Changing a minibinder against a bacterial BadF/BadG/BcrA/BcrD type ATPase domain protein

This site asks a binder to meet two kinds of surface at once: a helix rich in arginine, lysine and glutamate, and a neighboring strand that offers backbone groups and aromatic rings. Covering such polar groups strips them of water, so a binder must supply suitable partners in exchange. The target is a bacterial ATPase BadF/BadG/BcrA/BcrD type domain-containing protein, and the binder is a helical design of 92 residues. Every structure and outcome here reflects a prediction model's view of the interface rather than a laboratory measurement.

Target sequence: MRYALGVDGGNSKTHALVVDESGQSLGFGHSGGGNHQTRGFKAARREIERATGTAIRKASLSKQPLDMGCFCLAGADLPEDYAMLQEAMEDLGLTKTTLIKNDTIAALRAGLTRSWGVVIICGSGFNAAGRAPDGREIVLPGLGPESGDWGGGGMLSQEMIRMVMRAWDGRGKPTLLTQFVLQALQAPSEEVLLSRLYHEEIRRSRLLELVPLLFEAAEAGDEVARELVIQMGSEVGITALAIIRRLGLELEDVEVILGGSVFKGKGSLLLDTINRVVHARAPRARVIKPRFEPVVGAALLALEAMGVNADEQLYKILASTLPERLVITSTGLAPLPGDPNYRMENRA

Starting binder: MDFDDLSDDDADIRAVLAQLDGPGDLAAFNRDFLASIRANGGVDPDDAVDLMYALLEAFEDYFKDDPDFRAARRLVEAFSDEVFRADRARRR

Backbone model:
């Protein structure tokens, strides 16, 4: 029996998953952030050791190195990062063979039904990657406007405020966003809101809480909100097409994975826009939502690197043996305490 | 809540989250849970760390800058370090 280790090392958390070659989940570990560029190398390594140590111990596999490891790490951006991380992860002695990938590649593989496709991730930022059947990979830098990005929760919240202020001074149309933004930020007027923004009295995390309201306003028929959602969808579609074209996949039934909290927004306008833009140039492409948390993708990459075929039976075993919180699709769970829907539904 | 029965099972995670109504409750839970572990034991330390990280994860997207959330996170990180060091010492 051969064993694989998948690692997803993010800015604030690290996940580690041990699987066998049949797809059975054997151990899972969780720790703090594993990005050496934000935490420093020593701290990030410690978190990776902690999460992997827990996963391996729970799998009862501490006696020998595992056969394959795929470490998908935030901070793996430039060639020198990959070289340094390769050496560092090999020095842990956890795996006979060790692969380093960017964390966006884990998210990509976790959403795919095969080894190739495209992912767009919209949380607070905007990230995108793609993988071809021959193993070529593209990872967009994801550094914001300076790397060409338009989108993500941070940028959307800024655009919502822009539209509120333009409606206020007459440069823009009246919009439901005005009342939604003012109420959410507990500002009695645009003038007070502007003063608070100017003095930096509103935390960025509070502004990110605005994003679900964009989708609510669009669903209520607000023209300004609908136009912004369409612009976001167009940018996602353009990004997916750029990666599809660079990988030569325009005529293929390529899967396009949409991950992150922005895509949880109410209604279908965002998804419908993405589909229209993508299908204009890639008519066989399929836009789908992710199935698993990124660490599952890292484990699948490790399995595939050691020659395991991730067929339908492997996916069945994997899905039935994973911790429930690693399965995204079809949960139907009630909103969690941090979810805006939970707060709005549960506040008296 | 009876801390002695808690694990990192998904059902336990959901049961604890159902009782938390914001980052202040999360911070209080972490303090009380750790105090219980230190006084009584009764929970596998690795299960305790995994549970507490799962709770942080549920709050992080919307509360990462909240002072109570940050305090809750610091407690989990400190305890995780303690468990890690103890485990390495046992392996010698």

Each step changes the best binder so far, called the parent, and is compared with it.

1. Aspartate 21 goes to arginine, tyrosine 53 to phenylalanine and phenylalanine 63 to tyrosine. Computed binding drops sharply, and the parent stays. In the parent, Tyr53 lies against target His30, Ser31 and Gly32 and hydrogen-bonds to the Gly32 backbone, Phe63 rests on target Gly338, and Asp21 grazes target Tyr342. Phenylalanine lacks tyrosine's hydroxyl, but the variant cannot be placed reliably, so no single change can be blamed.

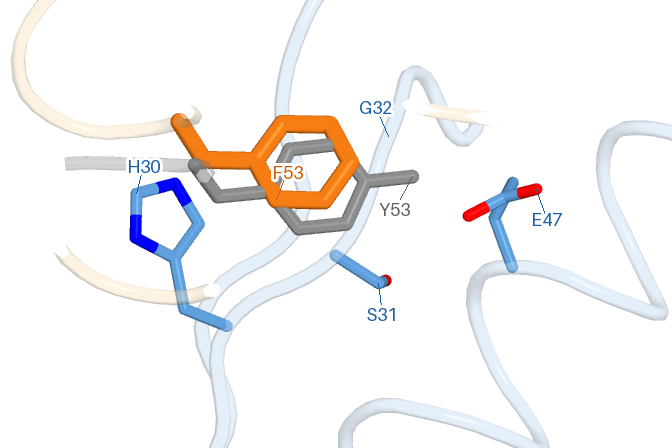
Tyrosine 53 to phenylalanine, with the old side chain gray, the new one orange, and target His30, Ser31, Gly32 and Glu47 blue. Dashes in these pictures mark polar contacts in a single prediction; the discussion ignores those that don't recur across predictions.

2. Changing aspartate 21 to arginine and glutamate 77 to aspartate gives a poorer predicted binder, which is set aside. The parent's Asp21 only brushes target Tyr342, and its Glu77 has no lasting partner. The variant's placement is uncertain, and the contacts do not explain the loss.

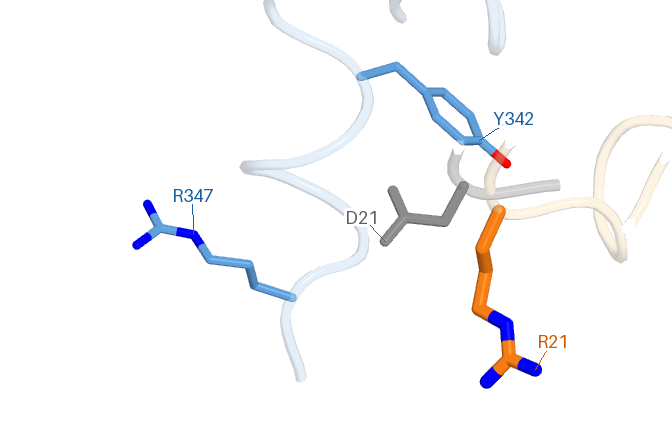
Aspartate 21 to arginine, with target Tyr342 and Arg347.

3. Aspartate 50 becomes asparagine and tyrosine 53 becomes phenylalanine. This design is predicted to bind far better and becomes the parent. Binder Asp50 forms a salt bridge with target Lys58, whereas Asn50 hydrogen-bonds to the backbone of target Phe28 and His30. An amide both donates and accepts hydrogen bonds, which probably suits an exposed strand better than a carboxylate that only accepts. Binder Phe53 still covers target His30 and Ser31 but loses the bond to Gly32. Because the changes arrive together, their shares are unknown.

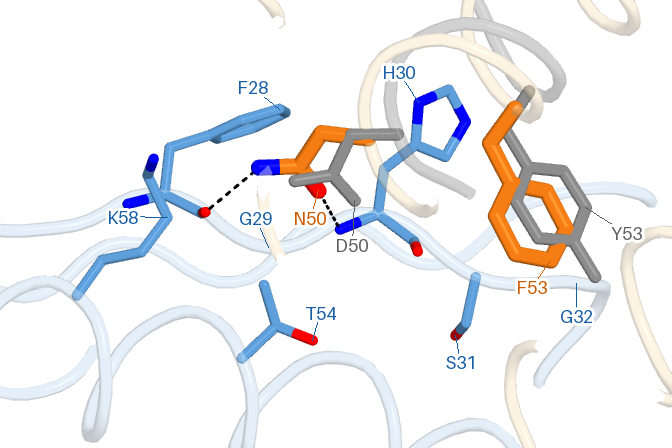
Aspartate 50 to asparagine and tyrosine 53 to phenylalanine, with target Phe28 through Gly32, Thr54 and Lys58.

4. Next come arginine 14 to methionine, aspartate 46 to glutamate and glutamate 57 to aspartate. The set is predicted to be very harmful and is dropped. All three parent residues form salt bridges: Arg14 with target Glu324, Asp46 with target Arg57 and Glu57 with target Lys13. The variant has no dependable pose. Removing one charge and altering the reach of two others may disrupt these pairs.

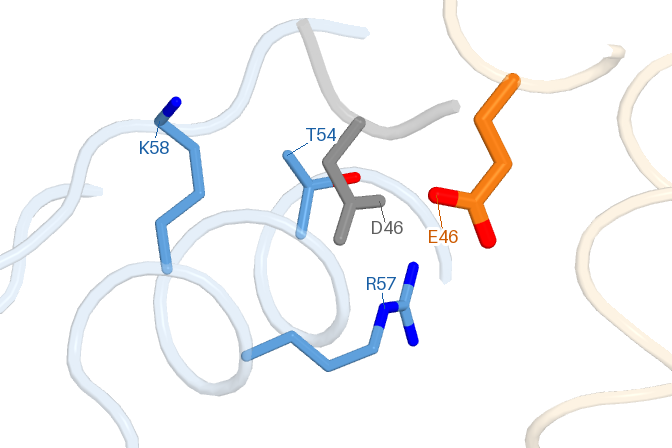
Aspartate 46 to glutamate, laid onto the parent's pose, with target Thr54, Arg57 and Lys58.

5. Phenylalanine 53 returns to tyrosine, and arginine 85 changes to aspartate. Computed binding goes up, and both changes carry forward. Either ring at binder position 53 sits against target His30 and Ser31. Binder Arg85 has no stable contact, while Asp85 pairs with target Arg46, and binder Glu57 gains a hydrogen bond to target His15. A better charge match with the arginine-rich helix is a plausible reason, though it is not tested alone.

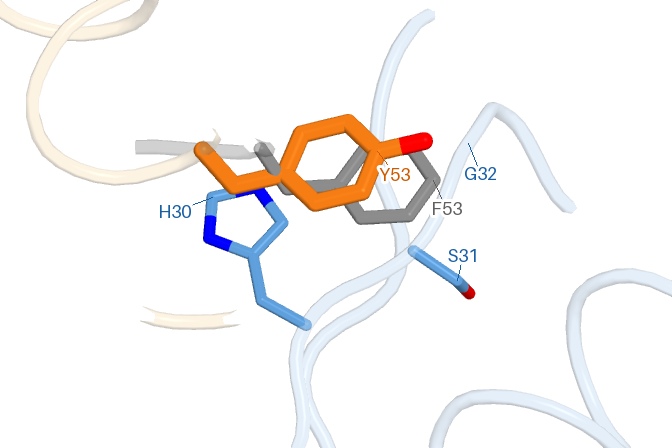
Phenylalanine 53 to tyrosine, with target His30, Ser31 and Gly32.

6. With glutamate 57 to alanine, alanine 58 to phenylalanine and glutamate 60 to arginine, the design is predicted to bind much worse. The parent stands. Its Glu57 forms salt bridges with target Lys13 and Arg325 and a hydrogen bond to His15, while its Ala58 and Glu60 only skim the target. No trustworthy pose emerges. Alanine cannot make those polar contacts, but the added bulk and positive charge may also contribute.

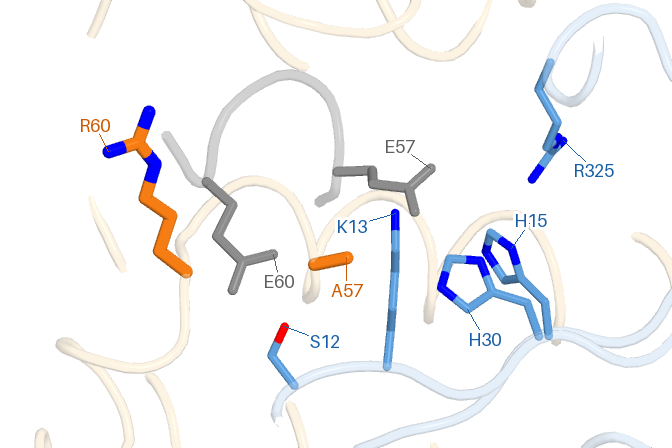
Glutamate 57 to alanine and glutamate 60 to arginine, with target Ser12, Lys13, His15, His30 and Arg325.

7. Aspartate 4 goes to serine and phenylalanine 84 to tyrosine. The pair is predicted to be harmless but brings no clear gain, so it is not kept. Binder position 4 has no steady partner either way. Tyr84 lies against target Arg46, Glu49 and Arg50, as Phe84 does, and adds a hydrogen bond to Glu49, which may merely replace one to water.

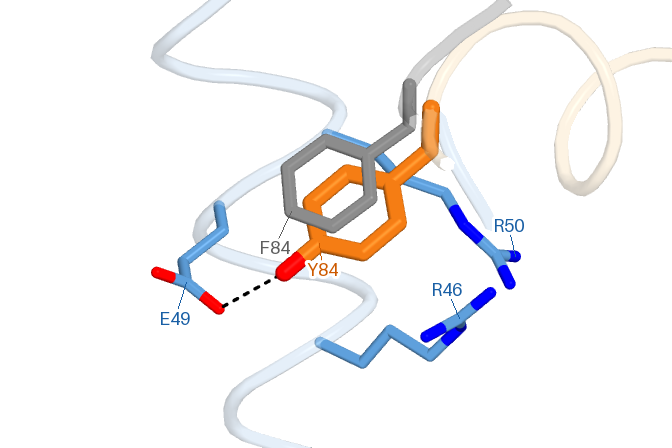
Phenylalanine 84 to tyrosine, with target Arg46, Glu49 and Arg50.

8. Tyrosine 62 becomes arginine, phenylalanine 63 becomes tyrosine and phenylalanine 84 becomes methionine. The result is a better predicted binder and the new parent. Binder position 62 gives up its packing against target Gly338, Asp339 and Pro340, and position 63 remains unengaged. Met84 retains the contacts with target Arg46, Glu49 and Arg50. The pose shifts, and binder Asn50 now also leans on target Phe28, and binder Asp46 on target Arg57. Flexible methionine or the release of the target loop may let the binder settle differently.

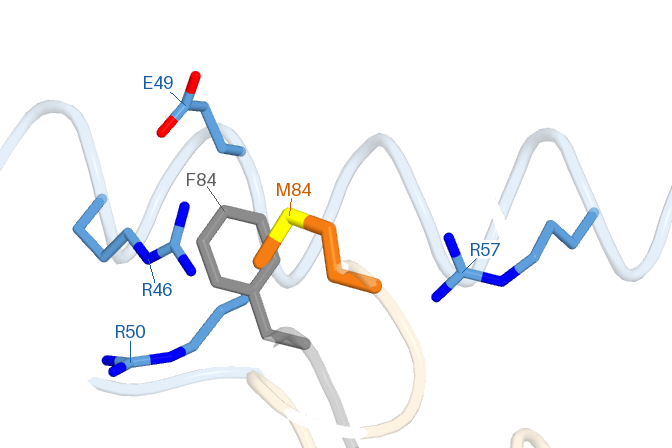
Phenylalanine 84 to methionine, with target Arg46, Glu49, Arg50 and Arg57.

9. This step combines aspartate 21 to arginine, tyrosine 53 to phenylalanine and aspartate 81 to alanine. Computed binding goes down, so the parent remains. Binder position 21 has no partner before or after, and position 53 keeps its packing. Asp81, however, forms salt bridges with target Arg46 and Arg50, whereas Ala81 hardly reaches Arg50. Losing that acid is the likeliest cause.

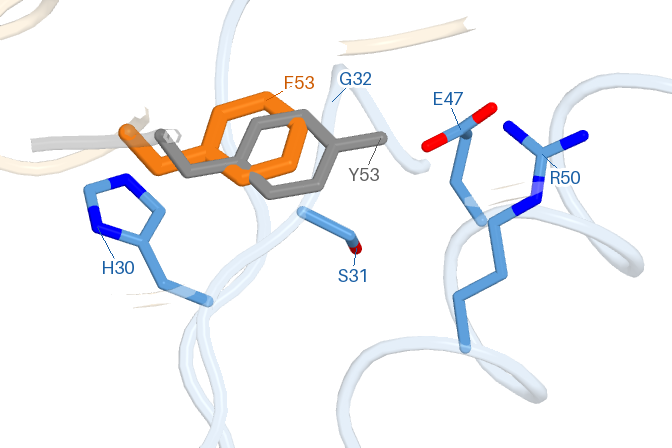
Tyrosine 53 to phenylalanine, with target His30, Ser31, Gly32, Glu47 and Arg50.

10. Changing aspartate 87 to serine and arginine 91 to lysine leaves computed binding about level, and neither is adopted. Binder Ser87 loses most of the contact that Asp87 has with target Arg57. Lys91 exchanges a faint touch on target Lys63 for a hydrogen bond to the Ser62 backbone. These effects may be small or may cancel.

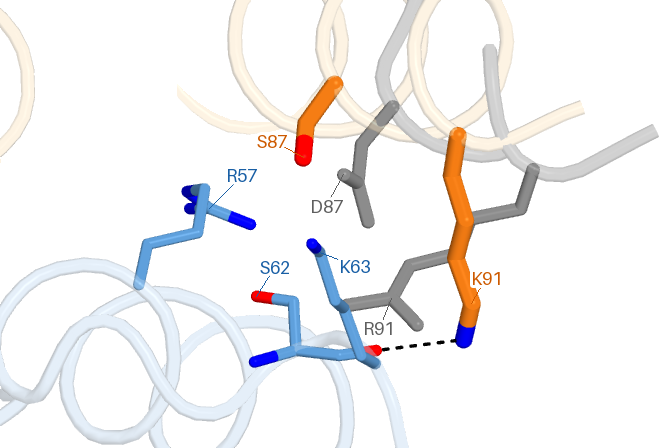
Arginine 91 to lysine and aspartate 87 to serine, with target Arg57, Ser62 and Lys63.

11. Aspartate 10 goes to histidine and glutamate 77 to tyrosine. The variant is predicted to bind about as well as the parent, which stays. Both changes remove an acid from beside a target acid, Glu324 and Glu47 respectively, and binder Tyr77 hydrogen-bonds to target Arg39 and Glu47. Yet His10 loses the contacts with target Arg325, and binder Met84 leaves target Arg46 and Glu49. The gains and losses appear to balance.

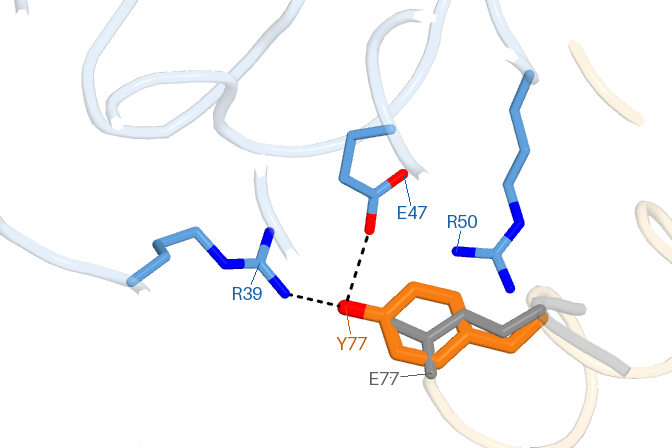
Glutamate 77 to tyrosine, with target Arg39, Glu47 and Arg50.

12. Aspartate 21 to arginine, glutamate 77 to aspartate and aspartate 87 to histidine are together predicted to be harmless, without displacing the parent. Binder Arg21 finds no partner. Asp77 gains a salt bridge with target Arg50 but remains near the like charge of Glu47, while His87 stays against target Arg57 and hydrogen-bonds to Ser62. The first two changes lower computed binding in step 2, so their effect seems to depend on context.

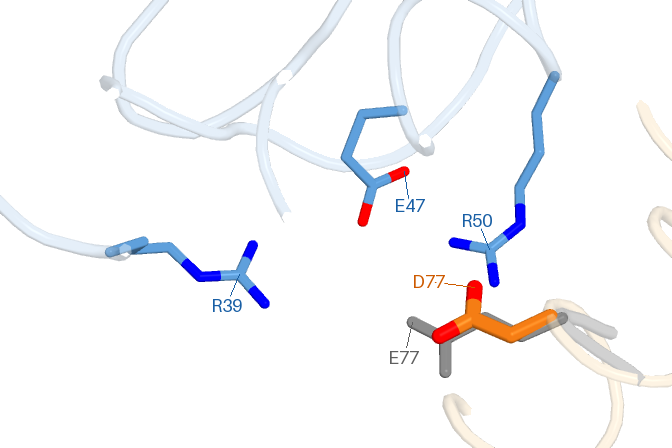
Glutamate 77 to aspartate, with target Arg39, Glu47 and Arg50.

13. Asparagine 50, glutamate 77 and aspartate 81 all change to lysine. Computed binding falls steeply, and the variant is discarded. It has no reliable placement, but the parent suggests why. Lysine cannot mimic the amide of binder Asn50 at the target strand, and at position 81 it would face target Arg46 and Arg50 with a repelling charge. Lys77 might suit target Glu47, but would also lie near Arg50.

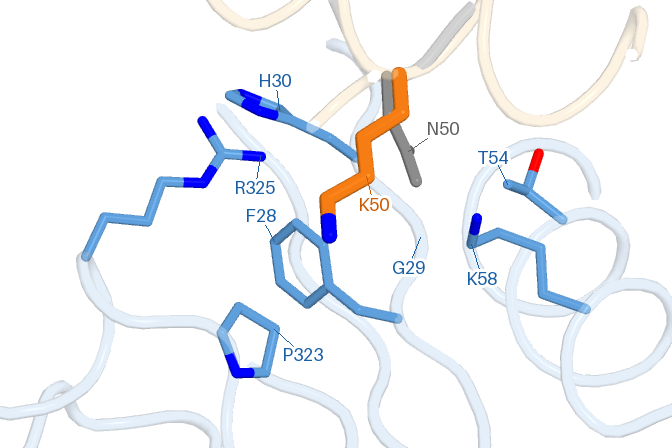
Asparagine 50 to lysine, laid onto the parent's pose, with target Phe28, Gly29, His30, Thr54, Lys58, Pro323 and Arg325.

14. Asparagine 50 returns to aspartate, and alanine 54 changes to isoleucine. This is a far poorer predicted binder, and the parent is kept. Binder Asp50 regains the salt bridge with target Lys58 and holds the His30 backbone, but loses the hydrogen bond to the Phe28 backbone. Ile54 presses against target His30 and Arg325, which alanine only brushes. Together with step 3, this points to the amide's importance, although crowding by isoleucine cannot be excluded.

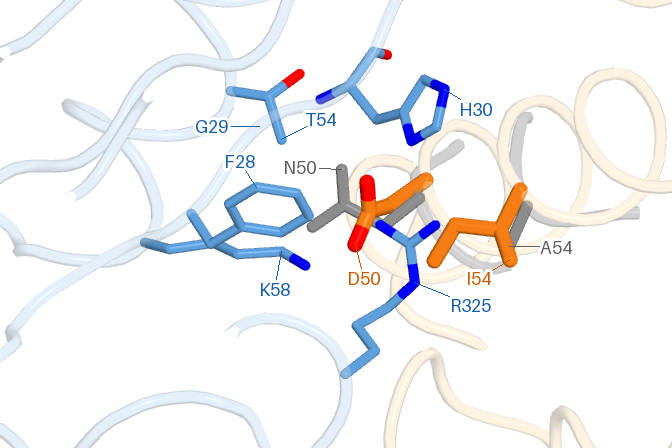
Asparagine 50 to aspartate and alanine 54 to isoleucine, with target Phe28, Gly29, His30, Thr54, Lys58 and Arg325.

The best design overall comes from step 8. It differs from the start by Asn50, Arg62, Tyr63, Met84 and Asp85, has a confidently modelled interface, and is predicted to bind far better.

Final binder: MDFDDLSDDDADIRAVLAQLDGPGDLAAFNRDFLASIRANGGVDPDDAVNLMYALLEAFEDRYKDDPDFRAARRLVEAFSDEVMDADRARRR

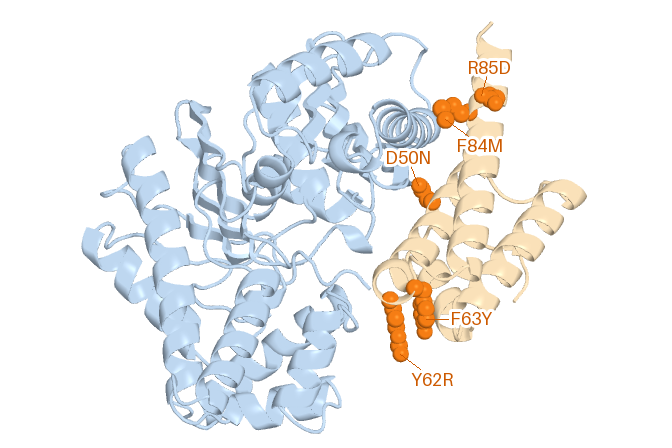
The final complex, with the target pale blue, the binder pale orange and side chains that differ from the start as orange spheres.

The predictions favor an interface carried mainly by the binder's third and fourth helices. Along the target strand, they favor an amide at binder position 50 for the Phe28 and His30 backbone, and an aromatic ring at 53 against His30 and Ser31. Around these, they favor binder acids facing target bases: Asp46 with Arg57, Asp8 and Asp47 with Lys58, Glu57 with Lys13, and Asp81 with Arg46 and Arg50. Binder position 84 takes methionine or an aromatic ring against the target helix. An acid at 85 accompanies a predicted gain, though its salt bridge is absent from the final pose.

The combinations to avoid put a charge at binder position 50 or strip the acids from 57 or 81, and even swapping acid lengths at 46 and 57 is suspect. Extra hydrogen bonds from positions 77, 84, 87 and 91 bring no clear predicted benefit in the combinations tried.